# Interface edits in a minibinder against a Cytophagia DUF3299 protein

Target, a DUF3299 domain-containing protein from Cytophagia: MKMQHCCILVIYAYLCFKSKTAMNFAAIFISVVLFLFPHDDGWGILGRVKFTSKFYKQHNEYFLTPFLDSRIRAYEGKAFTLKGHYLPFDLEDKNTIIVSKYPYSACFFCGGAGPESVAEIHFKTRPPRFKADQVITVTGILTLNEKDITHMNFILRDAEVVRP

Starting 85-residue minibinder: MKYLIVDVEGSKEVRESEQFRNLSDFLERISVGEFKPELGDDRAIFEVEIPDNISSEILFYGMRRLFALVAEFGDRVKMRLRLRR

Co-folded model of the target and the binder:
């Protein structure tokens, strides 16, 4: 039996290895890497963060505040990937967009969606124009924002679009 | 030019809340045109003409208020947002 895929290529272009031993090791290695680095589960990681309502004296207002423990801080400052829906707000800063776990056209805030379902994306270079609700994959450096209510809680900096 | 449509379903408790007032005040502040929400007993519909090139800080502050309202009332409030030409 031959594995008939282009490998999900952590490493490379070893497509279509025919050696029985090399194919087995490659398949095992690819499976281990995919298990250890589930890049399409970024929203699942953010979804682990709990929020509580806290009074912000500077603003005289209650806002949701994330509890940022060691489990989420282990991802802080590292490459982080999100696949989500482009929210079509026309922002003054053309390098910044909002990406949502949920489609914009299907009710952006229905069903109890919270701050863990959106991310603020700062592109390294000006991104292409996206269509509303376009599904895009972005990778950037995860920044955690507890206190600044003029930013989202989850930010990807120096971001770039990952080709589908 | 775009219209932001914010559709809030909730009882009188939601309508009288500080979180709802904060949301309403925000929507009025960003409105380019006349601000005249449709206020019913269990539903409020805001149709707000918003400027092109909105400040990200202003938008994010507004989104934090939306989340605060949803968090305060949970299933007792439903909120839908739409953008239209």
């Amino acid at each position: 039996m031959k594995m008939q895929h282009c490998c999900i290529l952590v490493i490379y272009a070893y497509l279509c290895f025919k050696s029985k031993t090399a194919m087995n090791f490659a398949a095992i290695f690819i499976s281990v890497v995919l298990f250890l680095f589930p890049h399409d589960d970024g929203w699942g990681i953010l979804g682990r963060v709990k929020f509580t309502s806290k009074f912000y004296k500077q603003h005289n207002e209650y806002f949701l505040t994330p509890f940022l423990d060691s489990r989420i801080r282990a991802y802080e400052g590292k490459a982080f990937t999100l696949k989500g829906h482009y929210l079509p707000f026309d922002l003054e800063d053309k390098n910044t967009i909002i990406v949502s776990k949920y489609p914009y056209s299907a009710c952006f805030f229905c069903g109890g969606a919270g701050p863990e379902s959106v991310a603020e994306i700062h592109f390294k270079t000006r991104p292409p124009r996206f269509k509303a609700d376009q599904v895009i994959t972005v990778t950037g450096i995860l920044t955690l924002n507890e206190k600044d209510i003029t930013h989202m809680n989850f930010i990807l900096r120096d971001a770039e679009v990952v080709r589908p | 030019m775009k219209y932001l449509i914010v559709d809030v379903e909730g009882s009188k408790e939601v309508r009288e809340s500080e979180q709802f007032r904060n949301l309403s005040d925000f929507l009025e502040r960003i409105s380019v045109g006349e601000f005249k929400p449709e206020l019913g007993d269990d539903r409020a519909i805001f149709e707000v003409e918003i400027p092109d090139n909105i400040s990200s800080e202003i938008l994010f502050y507004g989104m934090r208020r939306l989340f605060a309202l949803v968090a305060e009332f949970g299933d007792r409030v439903k909120m839908r947002l739409r953008l239209r030409r």

The target site combined a hydrophobic surface (F89, L91, I98, F109, V118, M152) with exposed loop backbone and a strand bearing E61, F63 and L64. The binder covered it mainly with helix 3, the preceding loop and strand 4. All structures and outcomes here are model predictions, untested by experiment.

## A71→F and M79→V

Under A71→F and M79→V, predicted affinity fell sharply. Binder A71 had rested against target L64, and binder M79 had paired its backbone with target C110. The candidate had no reliable pose, leaving the cause unresolved.

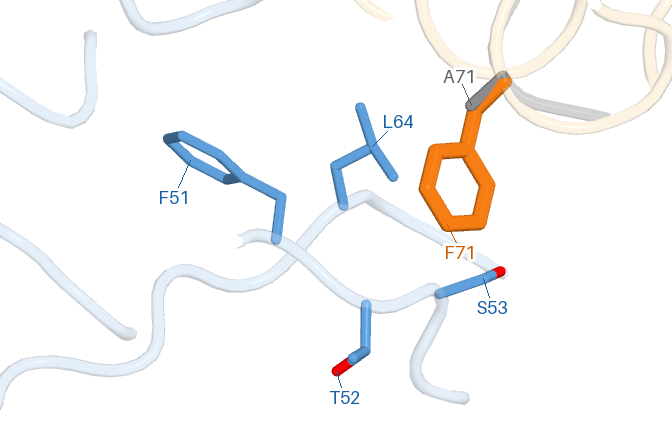
A71→F overlaid on the earlier pose near target F51, T52, S53 and L64, with the old side chain gray, the new orange and target residues blue. Here and below, any dashes link polar atoms that lie close in one sampled model; some don't hold up in repeat predictions, and the text doesn't count them.

## D52→H and M63→N

Making D52→H and M63→N greatly weakened modelled binding, and no dependable pose emerged. Binder D52 had sat near the like-charged target D90, and binder M63 against target V118 and M152. A polar amide on that greasy surface may have outweighed any relief of repulsion.

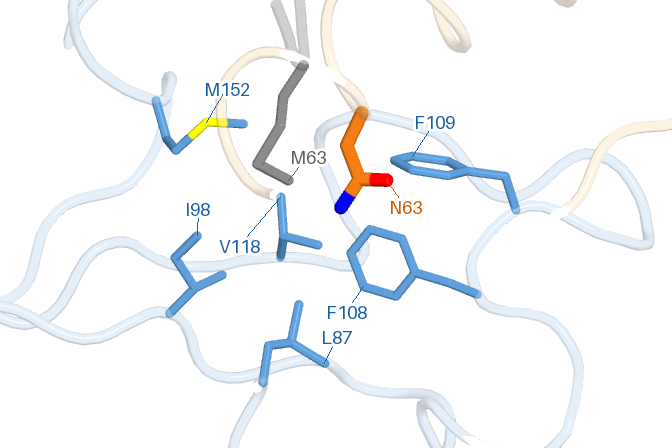
M63→N overlaid on the earlier pose near target F109, V118 and M152.

## N53→Y and Y61→L

With N53→Y and Y61→L, the binder was predicted to bind far worse. Binder N53 had hydrogen-bonded to target D90 and K94, while binder Y61 had bonded to target E61 and lain against F63 and I149. Leucine cannot make that side-chain bond, but the uncertain pose prevented assigning blame.

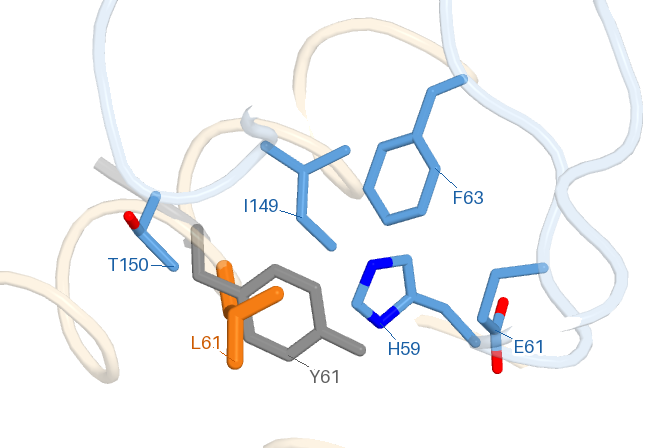
Y61→L beside target E61, F63 and I149.

## N53→S and F60→W

Given N53→S and F60→W, the model expected much diminished binding and found no convincing pose. Binder F60 had nestled among target T96, I98, E120 and T150–M152, possibly too snugly for an indole. Serine may also have fallen short of target K94.

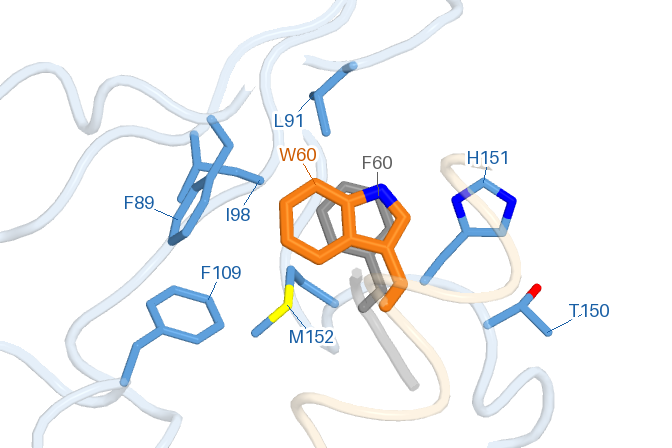
F60→W near target I98, T150, H151 and M152.

## L59→V and A68→S

Benchmarked against the incumbent, the L59→V and A68→S candidate ranked higher for predicted binding. The shorter binder V59 kept target F89 and exchanged I98 for L91. Binder A68 had only grazed target Y62, whereas serine met target F63 and hydrogen-bonded to the L64 backbone. Either change could have helped, and both were carried forward.

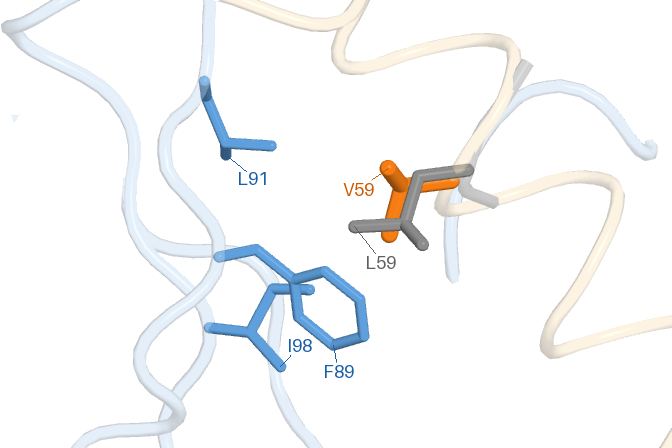
L59→V beside target F89, L91 and I98.

## E57→A and R64→N

Under E57→A and R64→N, computed affinity dropped steeply, with no reliable pose. Binder E57 had touched target T150. Binder R64 had lain along target F63, I149 and M152 while hydrogen-bonding to the backbone of L64, D148 and H151, a span probably beyond asparagine.

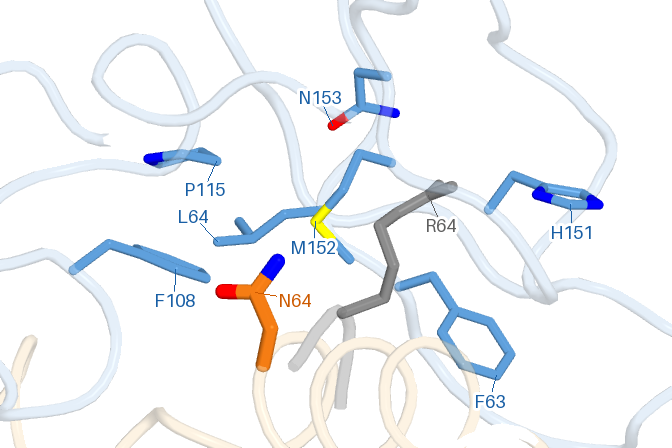
R64→N near target F63, L64, H151 and M152.

## N53→R and F67→Y

Introducing N53→R and F67→Y lowered predicted binding severely. Binder R53 lost the bonds to target D90 and K94 and put positive charge near that lysine. Binder Y67 kept target G114 and P115 and gained L64, but left F108, F109, A113, V118 and M152, suggesting that its hydroxyl suited the nonpolar pocket poorly.

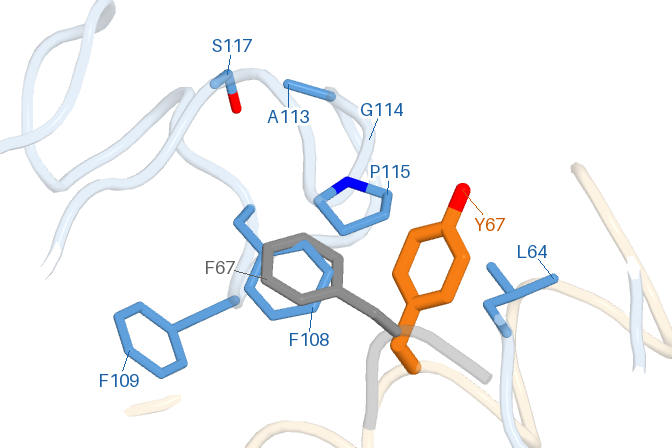
F67→Y among target L64, F109, G114 and P115.

## F60→L and R64→L

With F60→L and R64→L, the binder was expected to bind far worse and could not be placed confidently. The edits removed the binder's ring beside target I98 and M152, along with the guanidinium that bonded to target backbone. Leucine offers no substitute for those bonds.

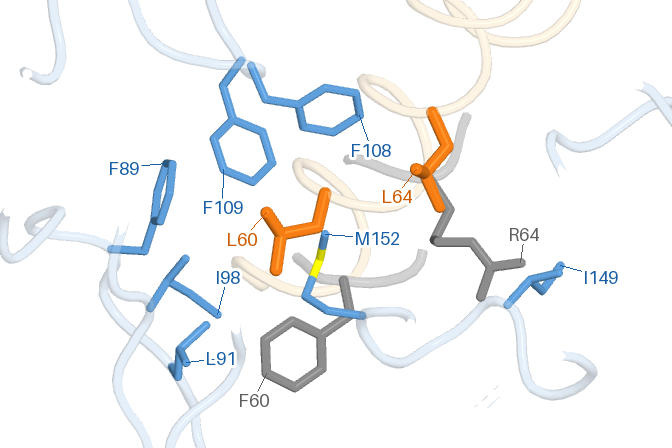
F60→L and R64→L near target I98, I149 and M152.

## R64→A and F67→Y

Given R64→A and F67→Y, modelled binding was greatly diminished. Binder A64 retained only target F63, losing the arginine's hydrogen bonds. Binder Y67 again left target F109, V118 and M152 for L64. Both losses plausibly contributed.

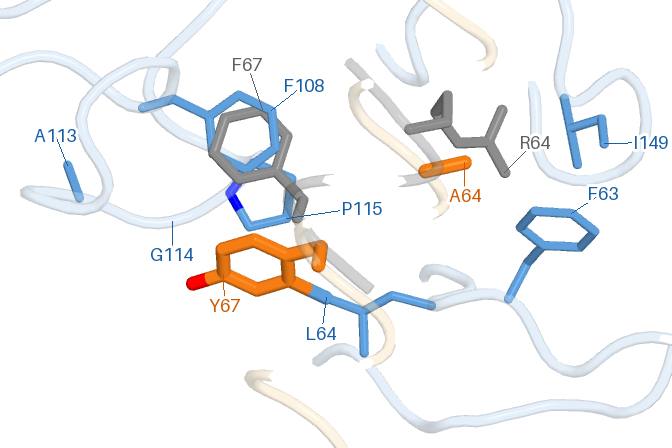
R64→A and F67→Y near target F63, L64, G114 and P115.

## K2→Q and N53→G

Compared with the incumbent, the K2→Q and N53→G candidate ranked higher for predicted binding. Binder K2 had scarcely reached target D90, but glutamine lay against it and hydrogen-bonded to its backbone. Binder G53 gave up target E92 and K94 yet preserved the main-chain bonds to D90, suggesting that backbone mattered most here. Both edits were kept, their separate effects unknown.

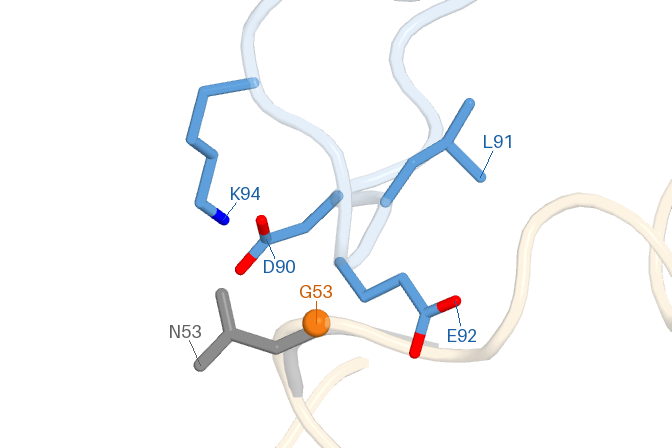
N53→G beside target D90, E92 and K94.

## S68→A and A71→F

Under S68→A and A71→F, predicted affinity declined sharply. Binder A68 lost the hydrogen bond to target L64. Binder F71 added contacts with target T52 and S53, but binder F60 and R64 lost target T96 and M152, respectively. The larger ring may have shifted the helix.

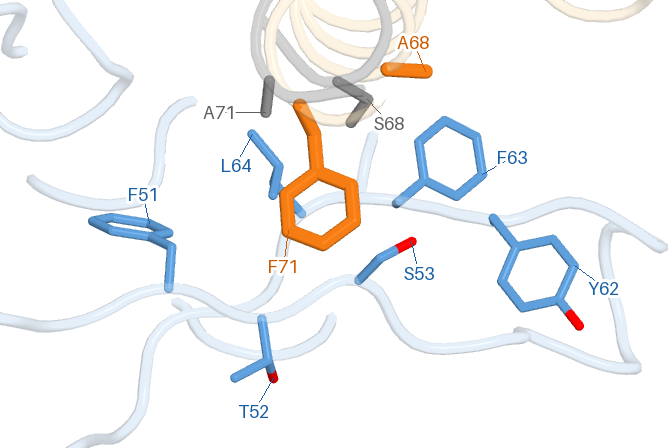
S68→A and A71→F near target T52, S53, Y62 and L64.

## M79→V and L83→V

Making M79→V and L83→V left modelled binding about the same, and the incumbent stayed. Binder V79 preserved packing and backbone pairing with target F109. Binder V83 still met target P88 and F89 and bonded to Y104 through its backbone, so shorter side chains apparently sufficed.

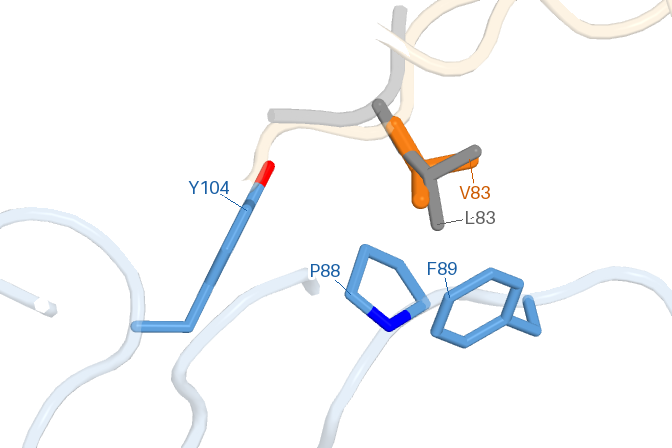
L83→V beside target P88, F89 and Y104.

## F60→W and S68→I

With F60→W and S68→I, the binder was predicted to bind far worse, without a trustworthy pose. Isoleucine removed the binder hydroxyl that bonded to target L64. Tryptophan at binder position 60 had now accompanied two large losses, consistent with crowding near target T150–M152, although it was never tested alone.

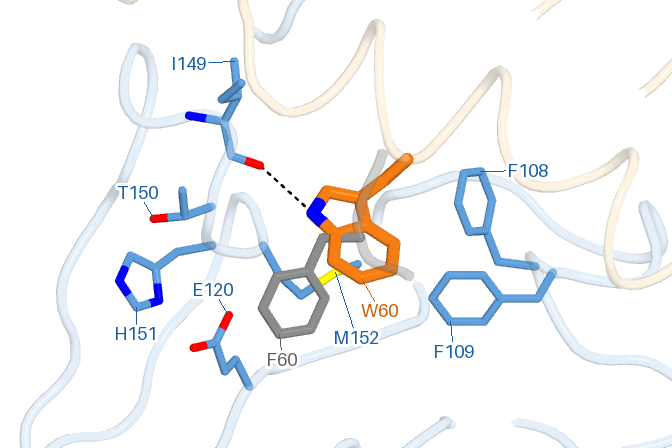
F60→W near target E120, T150, H151 and M152.

## S68→A and M79→V

Given S68→A and M79→V, the model expected essentially unaltered binding, and neither edit was retained. Binder A68 merely brushed target Y62 and F63, while binder V79 maintained the pairing with target F109. The serine's hydrogen bond thus appeared dispensable. Since each edit had earlier accompanied A71→F, that phenylalanine became the likely cause of both losses.

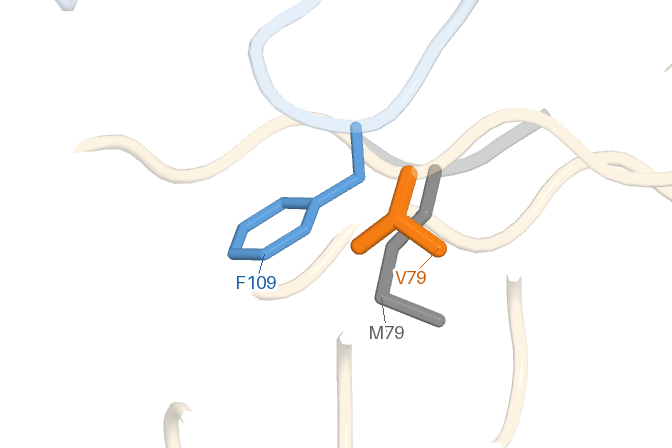
M79→V beside target F109.

## F60→I and L83→V

The F60→I and L83→V candidate ranked about level with the incumbent for predicted binding and did not replace it. Binder I60 held target E120 and T150–M152 but released T96 and I98, and binder M63 picked up I98, perhaps compensating. Binder V83 kept only target F89. An aromatic ring was apparently not essential at position 60.

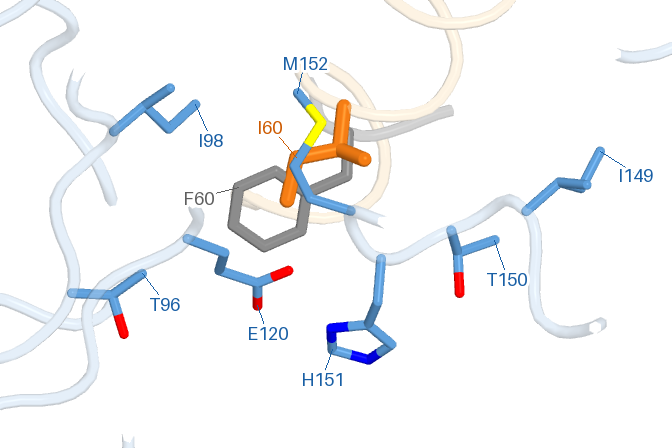
F60→I among target I98, E120, T150 and M152.

## R65→E and L81→M

Under R65→E and L81→M, computed affinity fell steeply and the pose became unreliable. Binder R65 had formed a salt bridge with target E61, which glutamate would be expected to repel. The effect of replacing binder L81, previously against target F109, could not be separated.

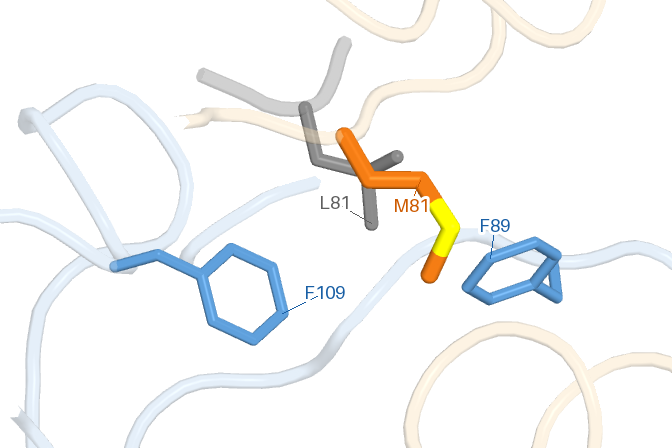
L81→M overlaid on the earlier pose near target F89 and F109.

## L4→I and S56→L

Making L4→I and S56→L greatly reduced predicted binding. Binder I4 no longer held target F89. Binder L56 touched target L91 as serine had, but binder V59 lost L91 and binder F60 lost target T96. The added bulk may have displaced these neighbours.

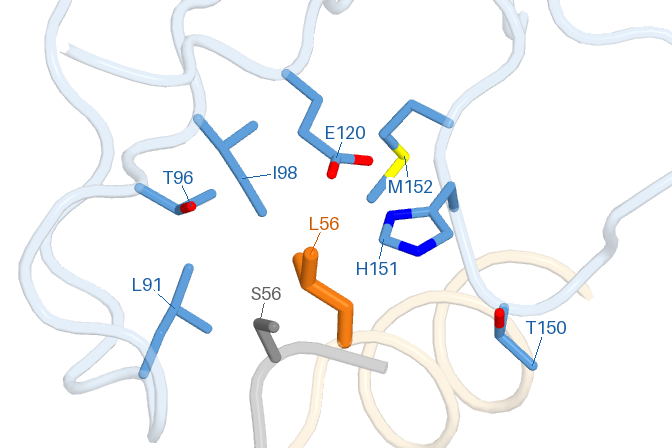
S56→L near target L91, T96 and I98.

## V59→I and S68→L

With V59→I and S68→L, the binder was predicted to bind worse. Binder I59 kept target F89 but lost L91. Binder L68 traded a hydrogen bond for packing against target Y62, F63 and L64, while binder N22 lost target E61. Because alanine had been tolerated at position 68, extra bulk at either site seemed a likelier cause than the missing hydroxyl.

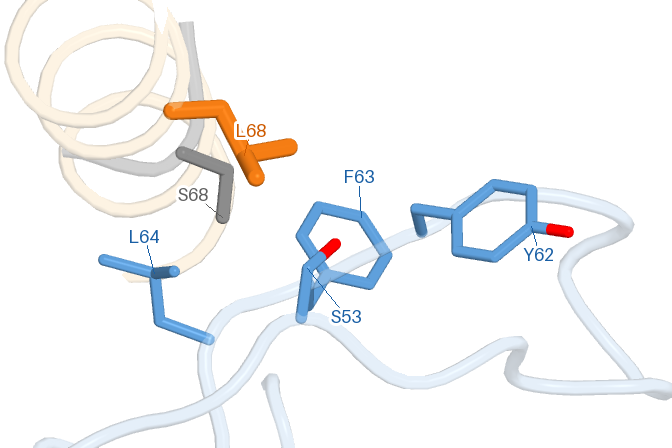
S68→L beside target Y62, F63 and L64.

## Final design and target preferences

The best design carried K2→Q, N53→G, L59→V and A68→S. It ranked far above the start for predicted binding, with a confidently modelled interface.

Final sequence: MQYLIVDVEGSKEVRESEQFRNLSDFLERISVGEFKPELGDDRAIFEVEIPDGISSEIVFYGMRRLFSLVAEFGDRVKMRLRLRR

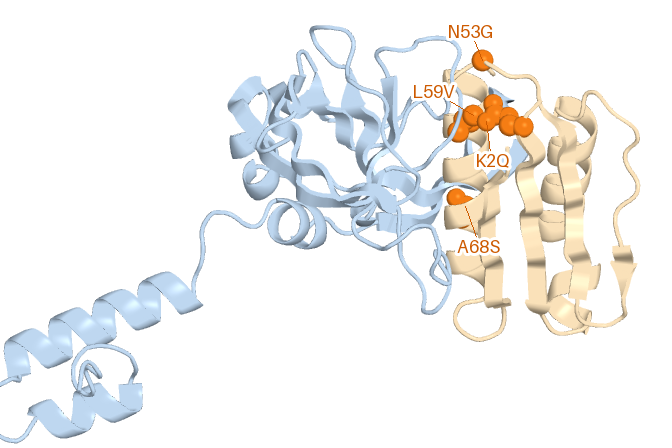
The final complex, with the target pale blue, the binder pale orange and side chains differing from the start as orange spheres.

The predictions favored a hydrophobic face on binder helix 3: valine at 59 against target F89 and L91, phenylalanine or isoleucine at 60 against target T150–M152, and M63 and F67 against target F109, V118 and M152. Alongside it, they favored binder R64 bonding to target backbone, R65 pairing with target E61, and Y61 covering target F63 and I149.

At the edges, the preferred design used binder Q2 and the G53 backbone to engage target D90, and binder L4 to meet target F89. Strand 4 paired with target F109 and tolerated valine at binder positions 79 and 83. Small residues suited binder positions 56, 68 and 71.

The predictions argued against extra bulk at those small positions, tryptophan at 60, polar groups at 63 or 67, shortening R64, and negative charge facing target E61. Because every edit was tested in a pair, these single-position preferences remain inferences.